Changes to an antibody Fv against a CDGSH iron-binding protein

The target was an arachnid iron-binding zinc finger CDGSH type domain-containing protein: MPGNQEIYLNYLPWATTAIAVGYAIYMTLKTSSEEKKNDKINTKIDLQNSKVVTTCDIEDVGTKSVYCRCWKSSTFPKCDGSHNKHNEETGDNVGPLIIQKK

The starting antibody Fv, numbered sequentially along its heavy and light chains, was: VH: EVQLQQSGPGLVKPSQTLSLTCAISGDSITSSASSFNWIRQSPSRGLEWLGRTAVTKYTTNDYAVSVKSRITINPDTSKNQFSLQLNSVTPEDTAVYYCARILFIDDDNGDITTSVVWGQGTMVTVSS VL: QAVVTQPASVSGSPGQSITISCTGTSSDVGYLSYLSWYQQHPGKAPKLIIYEVSKRPSGISYRFSGSKSGNTASLTISGLQAEDEANYYCSSEGDGMSFGGGTKVTVL

Backbone model:
Amino acid sequence: MPGNQEIYLNYLPWATTAIAVGYAIYMTLKTSSEEKKNDKINTKIDLQNSKVVTTCDIEDVGTKSVYCRCWKSSTFPKCDGSHNKHNEETGDNVGPLIIQKK
Amino acid sequence: EVQLQQSGPGLVKPSQTLSLTCAISGDSITSSASSFNWIRQSPSRGLEWLGRTAVTKYTTNDYAVSVKSRITINPDTSKNQFSLQLNSVTPEDTAVYYCARILFIDDDNGDITTSVVWGQGTMVTVSS
Amino acid sequence: QAVVTQPASVSGSPGQSITISCTGTSSDVGYLSYLSWYQQHPGKAPKLIIYEVSKRPSGISYRFSGSKSGNTASLTISGLQAEDEANYYCSSEGDGMSFGGGTKVTVL
Repeated sequence: MPGNQEIYLNYLPWATTAIAVGYAIYMTLKTSSEEKKNDKINTKIDLQNSKVVTTCDIEDVGTKSVYCRCWKSSTFPKCDGSHNKHNEETGDNVGPLIIQKK
Repeated sequence: EVQLQQSGPGLVKPSQTLSLTCAISGDSITSSASSFNWIRQSPSRGLEWLGRTAVTKYTTNDYAVSVKSRITINPDTSKNQFSLQLNSVTPEDTAVYYCARILFIDDDNGDITTSVVWGQGTMVTVSS
Repeated sequence: QAVVTQPASVSGSPGQSITISCTGTSSDVGYLSYLSWYQQHPGKAPKLIIYEVSKRPSGISYRFSGSKSGNTASLTISGLQAEDEANYYCSSEGDGMSFGGGTKVTVL
């Protein structure tokens, strides 16, 4: 009885160390994967240009216009609701830019 | 009122290119809040989205993976229409083809509402 | 390419409520937030009846409602009427659109 308990106690530090190392490796790999996943914000719009700059005439706003801030809209620069999917997938809180006349 | 009018041949031989056109009336293909889509329907596969074009300050095209190597969708702003070209067709491409405009509208609460207008459909048969 | 699955048929009596399910895999939960429902009568183009899971376009009856729980979206038709007999398709948005196989609703 005492010999068996002493054997288990001698392996306990190794077991806890293995668990801690495994968890550290898991957290490192998970963090790296998440960073790669979020490297580019713009994955779709005018990718051949070095910088995408969109200009909108104030006359074209009308009484109200809703613009994309997630870069995923199929009707960019206008919002199509794609930010909702982005938020669900990533846990983000992106919303559109609303411009309106008062 | 917005209407979509489709045109193109109803019979195409295998290995040839299926070509359809969708003419837009009551709206412009350069509408800042619309995408223009091709969708087909067959008894064996049901509804299948093929792709879309949006002509805003940018022209963007998206294609379904299943047809991406064979499909081209072209907007024509001078004629206010958009086209579908599907290369190397087989009998499995036999379907009713629809064009559709999806419009994203701001509502009073600042949310986006969706509106869809469909073309009349074109039955295309691929047969020797 | 089908991301979502639907039952082949659902039936109900006039005045009852029926529910049509649209189920994705657990990895598709984010795409189900963009789920739409289309109604199609024979020989006609589909008609959008629900978008973004639960929102109704203008002109769509309040008898149609949508919801989501986990990886399943549901279309509920309350006060079932003969005109509701049609095919119903769910669609989800990813890099493009993906349609379910369709559900034939029969009004008994």

All structures and shifts in binding were predicted by computation, and none was confirmed by measurement.

1. The first trial changed heavy serine 35 to threonine, heavy threonine 59 to valine and light tyrosine 34 to phenylalanine, and the predicted effect was favorable for binding. Heavy Thr35 settled against target Ser74, while heavy Val59 made no lasting contact. Light Phe34 gave up hydrogen bonds to the target backbone at Gly81, Ser82 and Asn84 but still lay against those residues and Lys85, suggesting that the ring mattered more than the hydroxyl. All three changes were carried forward and shared the credit.

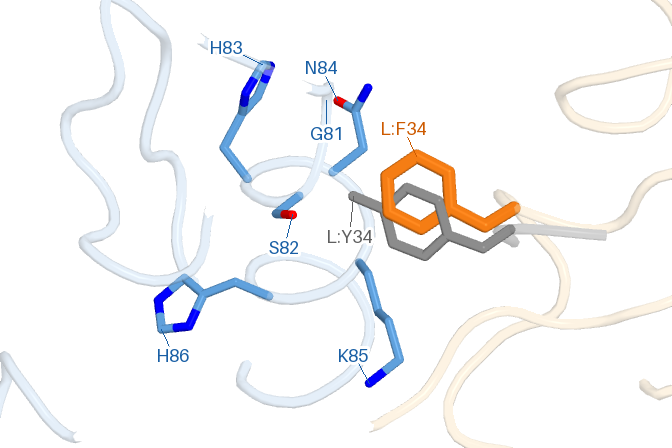
Light tyrosine 34 to phenylalanine, with the old side chain gray, the new one orange and target Gly81 through His86 blue. Here and below, any dashes link polar atoms that lie close in one sampled model; only those that persist from model to model count as bonds in the text.

2. With heavy glycine 110 to aspartate and heavy isoleucine 112 to leucine, predicted affinity diminished versus the best design so far. Heavy Leu112 met target Cys79 and Asp80 just as isoleucine had, and heavy Asp110, like glycine, only brushed target Lys64 and Ile98. The contacts did not explain the decline.

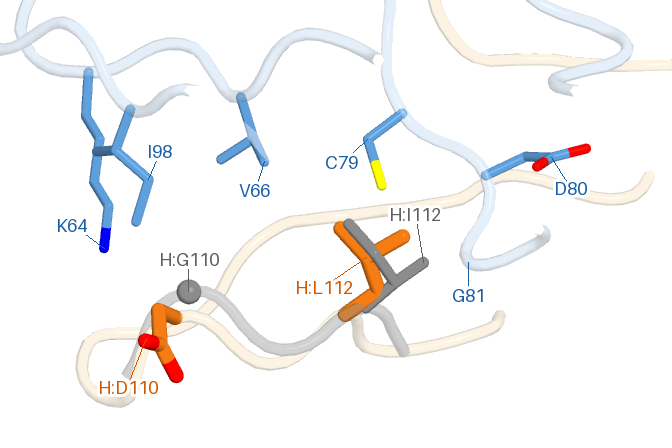
Heavy isoleucine 112 to leucine and glycine 110 to aspartate, near target Lys64, Cys79 and Asp80.

3. Taken together, heavy aspartate 106 to serine, heavy aspartate 108 to tyrosine, light serine 33 to asparagine and light glycine 94 to arginine seemed to hurt predicted binding badly. Previously, heavy Asp106 had rested on target Val66, and light Ser33 had hydrogen-bonded to target Glu88. The variant could not be placed reliably, so disruption of those contacts was only a possible cause.

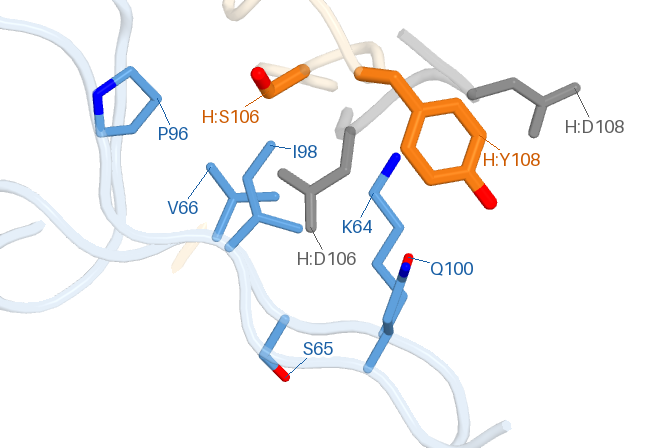
Heavy aspartate 106 to serine and aspartate 108 to tyrosine, near target Lys64 and Val66.

4. Under heavy alanine 54 to phenylalanine, heavy phenylalanine 104 to tyrosine and light serine 33 to aspartate, modelled binding was far worse. No dependable structure emerged. Heavy Phe104 had lain against target Thr75 and Asp80, where an added hydroxyl might not have fitted, and light Asp33 might have repelled target Glu88, the serine's former partner.

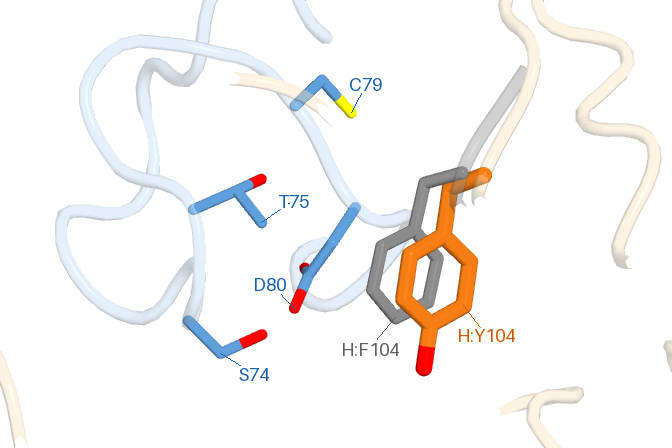
Heavy phenylalanine 104 to tyrosine, overlaid on the earlier pose beside target Thr75 and Asp80.

5. Relative to the best design so far, heavy alanine 33 to glycine, heavy lysine 57 to glycine and heavy aspartate 106 to glutamate made the predicted interaction much weaker. Heavy Lys57 had touched target Thr54, Cys56 and Pro77 and bonded to the backbone of Thr55. The new arrangement was uncertain, but glycine has no side chain to pack, and two of them may have loosened the loops.

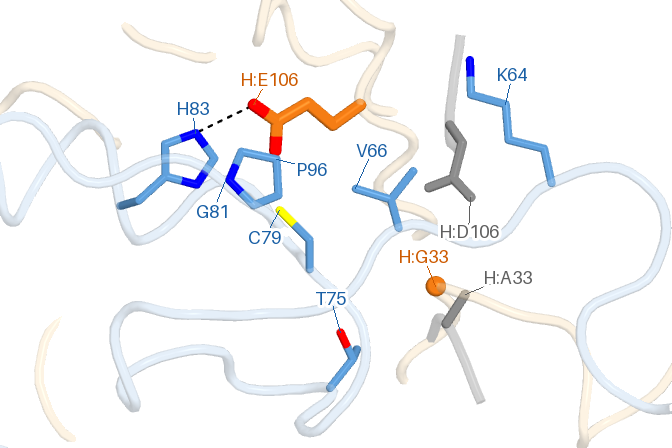
Heavy aspartate 106 to glutamate and alanine 33 to glycine, near target Val66 and Thr75.

6. For heavy serine 34 to glycine, heavy glycine 110 to tyrosine and heavy isoleucine 112 to serine, the computed effect was strongly unfavorable for binding. Heavy Ile112 had covered target Cys79 and Asp80, a job for which a small polar serine was probably ill suited. Without a trustworthy structure, the other two changes remained equally suspect.

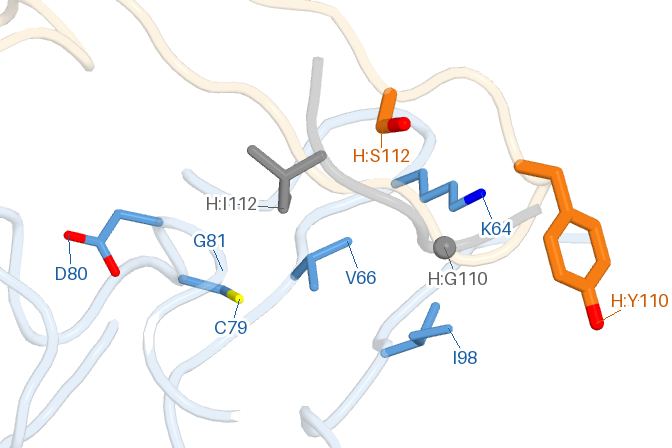
Heavy isoleucine 112 to serine and glycine 110 to tyrosine, overlaid on the earlier pose near target Cys79, Asp80 and Ile98.

7. After heavy tyrosine 58 to arginine, heavy phenylalanine 104 to isoleucine and light tyrosine 31 to phenylalanine, predicted affinity fell sharply. Heavy Tyr58 had nestled among target Ile45, Asp46, Val52, Thr54 and Phe76, with hydrogen bonds to Thr54 and the Val53 backbone. A flexible, charged arginine plausibly suited that partly hydrophobic patch poorly, although the variant's position was unresolved and heavy 104 had also lost its ring.

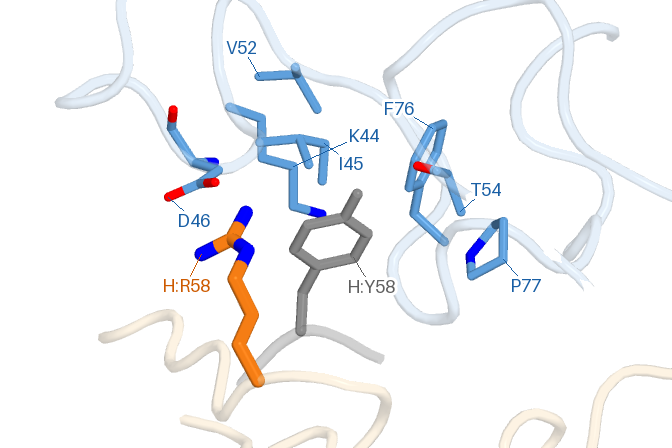
Heavy tyrosine 58 to arginine, overlaid on the earlier pose among target Val52, Thr54 and Phe76.

8. Heavy serine 32 to lysine with light glycine 30 to arginine seemed binding-neutral in the prediction. Light Arg30 reached across target Glu88 and Glu89 and hydrogen-bonded to the latter's backbone, while heavy Lys32 lost the serine's bond to target Lys78. Gain and loss may have cancelled, and the design from trial 1 stayed in place.

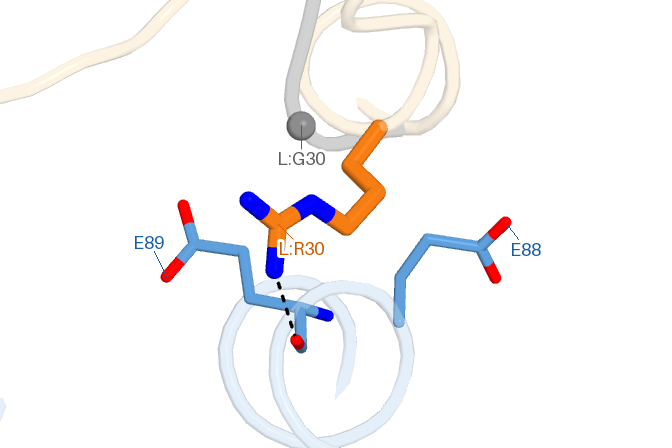
Light glycine 30 to arginine, beside target Glu88 and Glu89.

9. Under heavy threonine 56 to serine, light glycine 30 to arginine, light serine 33 to proline and light glycine 94 to isoleucine, predicted binding was worse. The new contacts could not be established. Proline, however, could not donate the hydrogen bond that light Ser33 had made to target Glu88, and heavy Ser56 lacked a methyl group that may have helped against target Thr75.

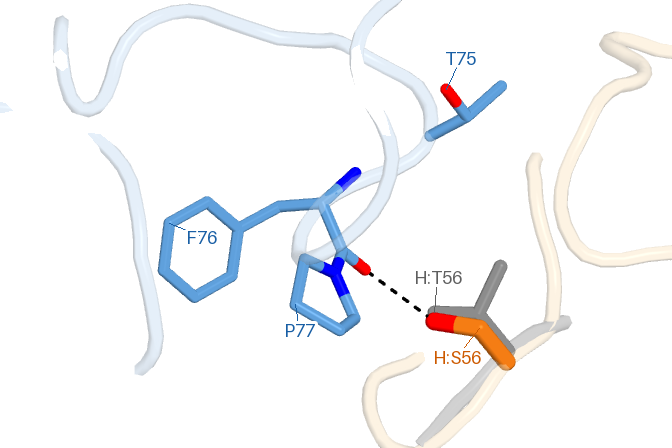
Heavy threonine 56 to serine, beside target Thr75, Phe76 and Pro77.

10. Relative to the best design so far, heavy serine 32 to lysine, heavy aspartate 106 to valine, heavy isoleucine 112 to leucine and light glycine 30 to arginine made the predicted interaction stronger. Heavy Val106 kept target Val66 and added Cys79, from which heavy Leu112 withdrew. Light Arg30 again met target Glu88 and Glu89. Only the valine and leucine separated this variant from the neutral trial 8, and a plausible reading was that this nonpolar spot preferred valine to a charge. All four changes were carried forward.

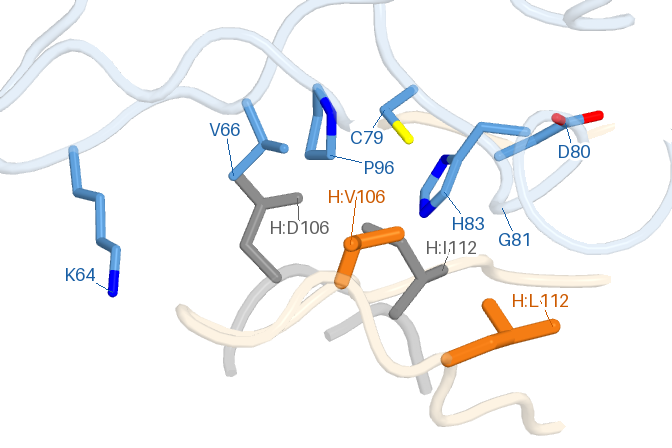
Heavy aspartate 106 to valine and isoleucine 112 to leucine, near target Val66, Cys79 and Asp80.

11. For heavy lysine 32 to tyrosine, heavy aspartate 108 to alanine, light arginine 30 to serine and light phenylalanine 34 to aspartate, the predicted effect on binding was very unfavorable. Heavy 108 lost its salt bridge to target Lys64, and light 30 its backbone bond to target Glu89. Light Asp34 merely grazed target Lys85, where the ring had covered Asn84, Lys85 and Glu88. New contacts, including heavy Tyr32 against target Pro77 and Lys78, apparently fell short of compensating.

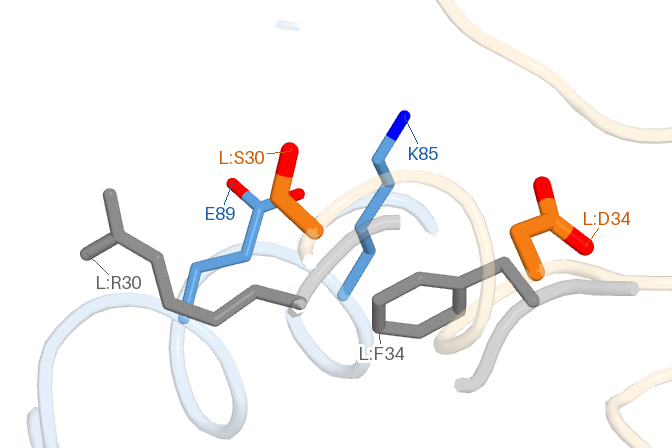
Light arginine 30 to serine and phenylalanine 34 to aspartate near target Lys85 and Glu89, with the old binder overlaid on the new pose.

12. With heavy glycine 110 to aspartate and heavy threonine 114 to isoleucine, predicted affinity was roughly retained. Heavy Gly110 had bonded through its backbone to target His83 and Asn84, whereas aspartate bonded to and leaned on His83, perhaps an even trade. Heavy 114 stayed clear of the target, and neither change was kept.

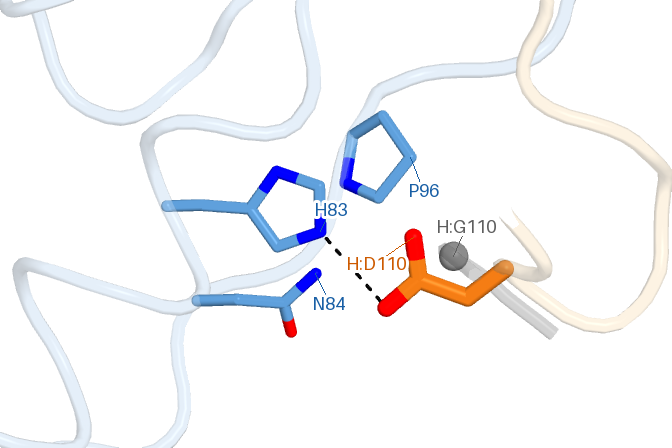
Heavy glycine 110 to aspartate, near target His83, Asn84 and Pro96.

13. Heavy threonine 60 to glycine with heavy serine 115 to lysine seemed to help predicted binding. Neither new residue held a contact with the target, so the benefit was probably indirect. Heavy Tyr58 gained a backbone-to-backbone hydrogen bond with target Asp46, heavy Val59 reached target Ser74, and heavy Arg52 no longer sat near the like-charged target Lys44. Light Lys68 also paired with target Glu88, though heavy Thr56 and Lys57 each lost a contact. Glycine may have let its loop resettle, and both changes were carried forward.

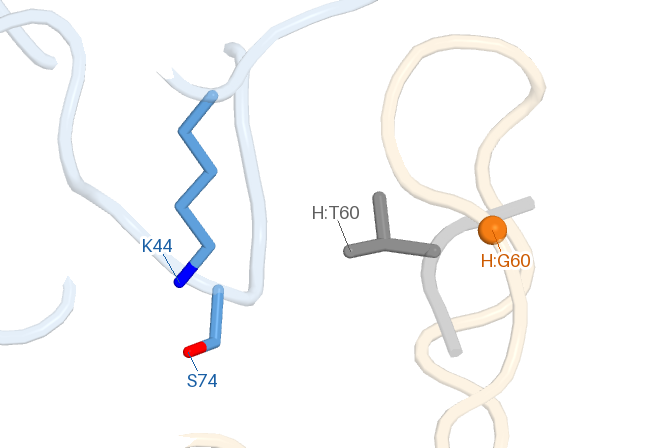
Heavy threonine 60 to glycine, near target Lys44 and Ser74.

14. Under heavy lysine 32 to glycine, heavy glycine 110 to aspartate, heavy threonine 113 to isoleucine and light phenylalanine 34 to tyrosine, computed binding was much worse. This time heavy Asp110 left target His83 and Asn84 for a salt bridge with Lys64. Heavy Asp108 lost its own bridge to that lysine and heavy Val106 left target Cys79, suggesting a displaced loop. Light Tyr34 regained bonds to the target backbone at Gly81 and Ser82 without rescuing the variant.

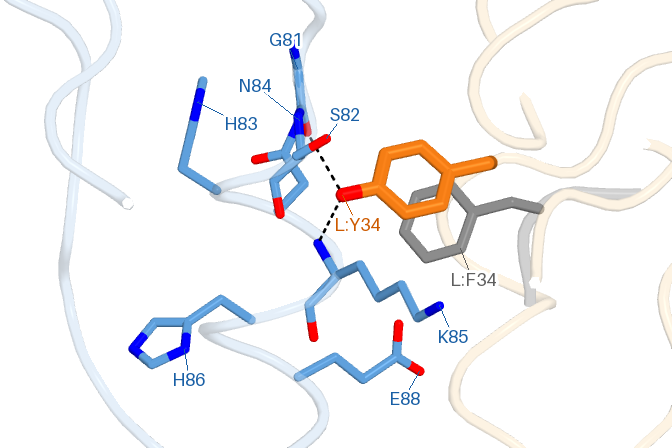
Light phenylalanine 34 to tyrosine, beside target Gly81, Ser82 and Lys85.

15. Relative to the best design so far, heavy tyrosine 58 to glycine, heavy glycine 110 to histidine and light phenylalanine 34 to proline made the modelled interaction far weaker. Heavy Gly58 kept the backbone bond to target Asp46 but abandoned Val52, Thr54, Phe76 and Pro77. Heavy His110 exchanged the bonds to target His83 and Asn84 for contact with Ile98, and light Pro34 scarcely reached target Lys85. Losing two aromatic rings probably left too little surface in contact.

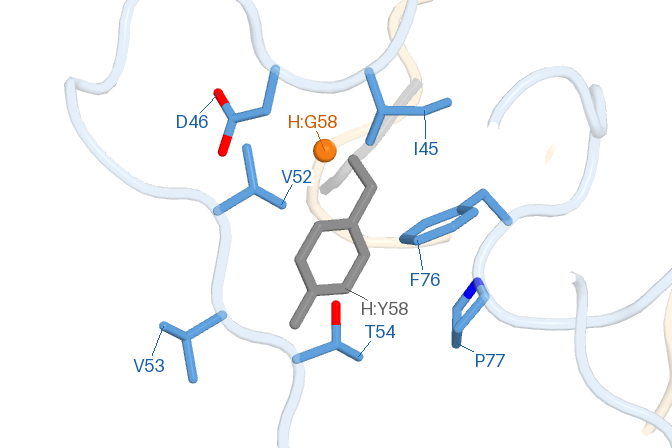
Heavy tyrosine 58 to glycine, among target Val52, Thr54, Phe76 and Pro77.

16. For heavy alanine 33 to aspartate, heavy serine 34 to leucine, light arginine 30 to asparagine and light phenylalanine 34 to alanine, the predicted effect was highly unfavorable for binding. Heavy Asp33 formed a salt bridge with target Lys78, but heavy Ser31 lost its bond to that residue. The shorter light side chains drew back from target Glu89 and Lys85, and light Ser33 let go of target Glu88. Those losses presumably outweighed the new charge pair.

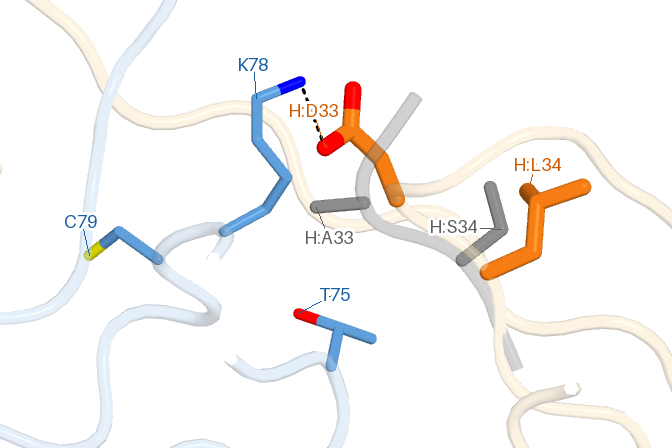
Heavy alanine 33 to aspartate and serine 34 to leucine, near target Thr75 and Lys78.

17. After heavy glycine 110 to aspartate, heavy lysine 115 to arginine and light phenylalanine 34 to tyrosine, predicted affinity dropped steeply. As in trial 14, heavy Asp110 took over target Lys64 from heavy Asp108, and heavy Val106 lost target Cys79. Light Tyr34 bonded to the backbone of target Asp80 instead of resting on Lys85, while heavy Arg115 found no partner. The repetition implicated the two shared changes without separating them.

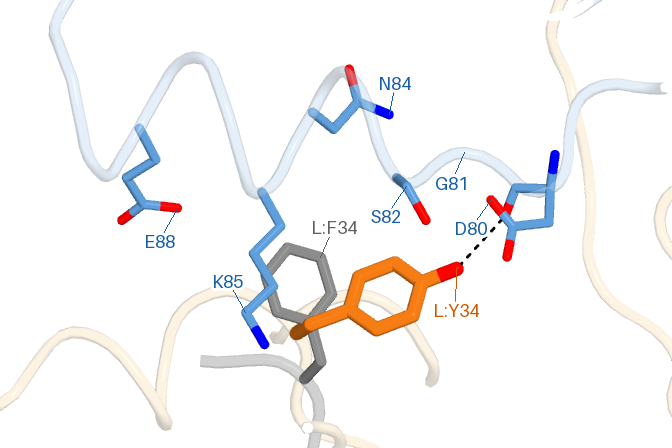
Light phenylalanine 34 to tyrosine, near target Asp80, Gly81 and Lys85.

18. Heavy tyrosine 58 to methionine with heavy aspartate 108 to tryptophan seemed to hurt predicted binding greatly. Heavy Met58 held target Phe76 and the Asp46 backbone but lost Val52, Val53, Thr54 and Pro77, suggesting that a hydrophobic chain could not stand in for the ring and its hydroxyl. Heavy Trp108 also forfeited the salt bridge to target Lys64, so either change could have been responsible.

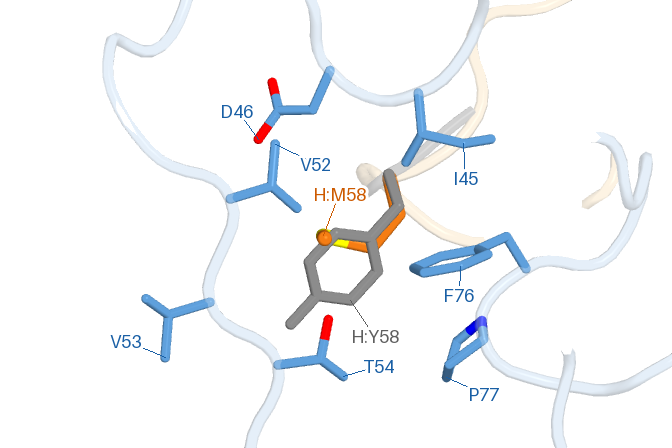
Heavy tyrosine 58 to methionine, among target Asp46, Val52, Thr54 and Phe76.

The best design overall combined the changes from trials 1, 10 and 13. It was predicted to bind far better than the start, with moderate confidence in the modelled interface.

Its sequence was: VH: EVQLQQSGPGLVKPSQTLSLTCAISGDSITSKASTFNWIRQSPSRGLEWLGRTAVTKYVGNDYAVSVKSRITINPDTSKNQFSLQLNSVTPEDTAVYYCARILFIVDDNGDLTTKVVWGQGTMVTVSS VL: QAVVTQPASVSGSPGQSITISCTGTSSDVRYLSFLSWYQQHPGKAPKLIIYEVSKRPSGISYRFSGSKSGNTASLTISGLQAEDEANYYCSSEGDGMSFGGGTKVTVL

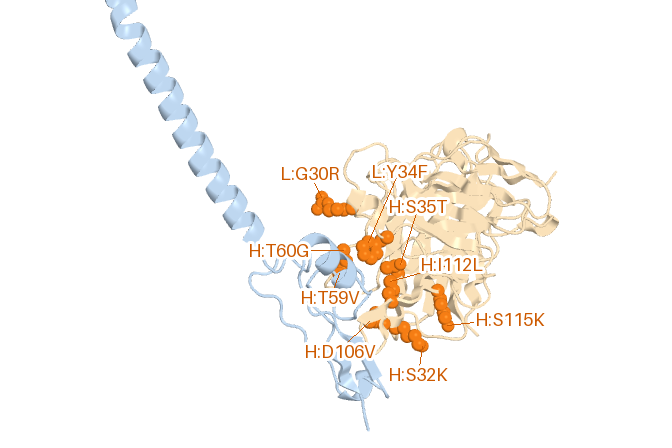
The final complex, with the target pale blue, the binder pale orange and side chains that differ from the start as orange spheres.

So what did this target want? The predictions favored three aromatic residues: heavy Tyr58 against target Val52, Thr54, Phe76 and Pro77, heavy Phe104 against target Thr75 and Asp80, and light Phe34 against target Lys85. They also favored a small hydrophobic residue at heavy 106, beside target Val66 and Cys79. Around these, they preferred complementary polar groups, with heavy Asp108 facing target Lys64, and light Arg30, Ser33 and Lys68 facing the target's acidic Glu88 and Glu89. Glycine appeared to suit heavy 60 and heavy 110, perhaps by giving the backbone freedom.

Because changes always came in groups, each preference remained an inference. With that caution, the predictions argued against removing those rings, giving up the acid at heavy 108, replacing light Ser33, or combining heavy Asp110 with light Tyr34. Overall, they favored preserving close packing and existing partners over adding a hydrogen bond or salt bridge at their expense.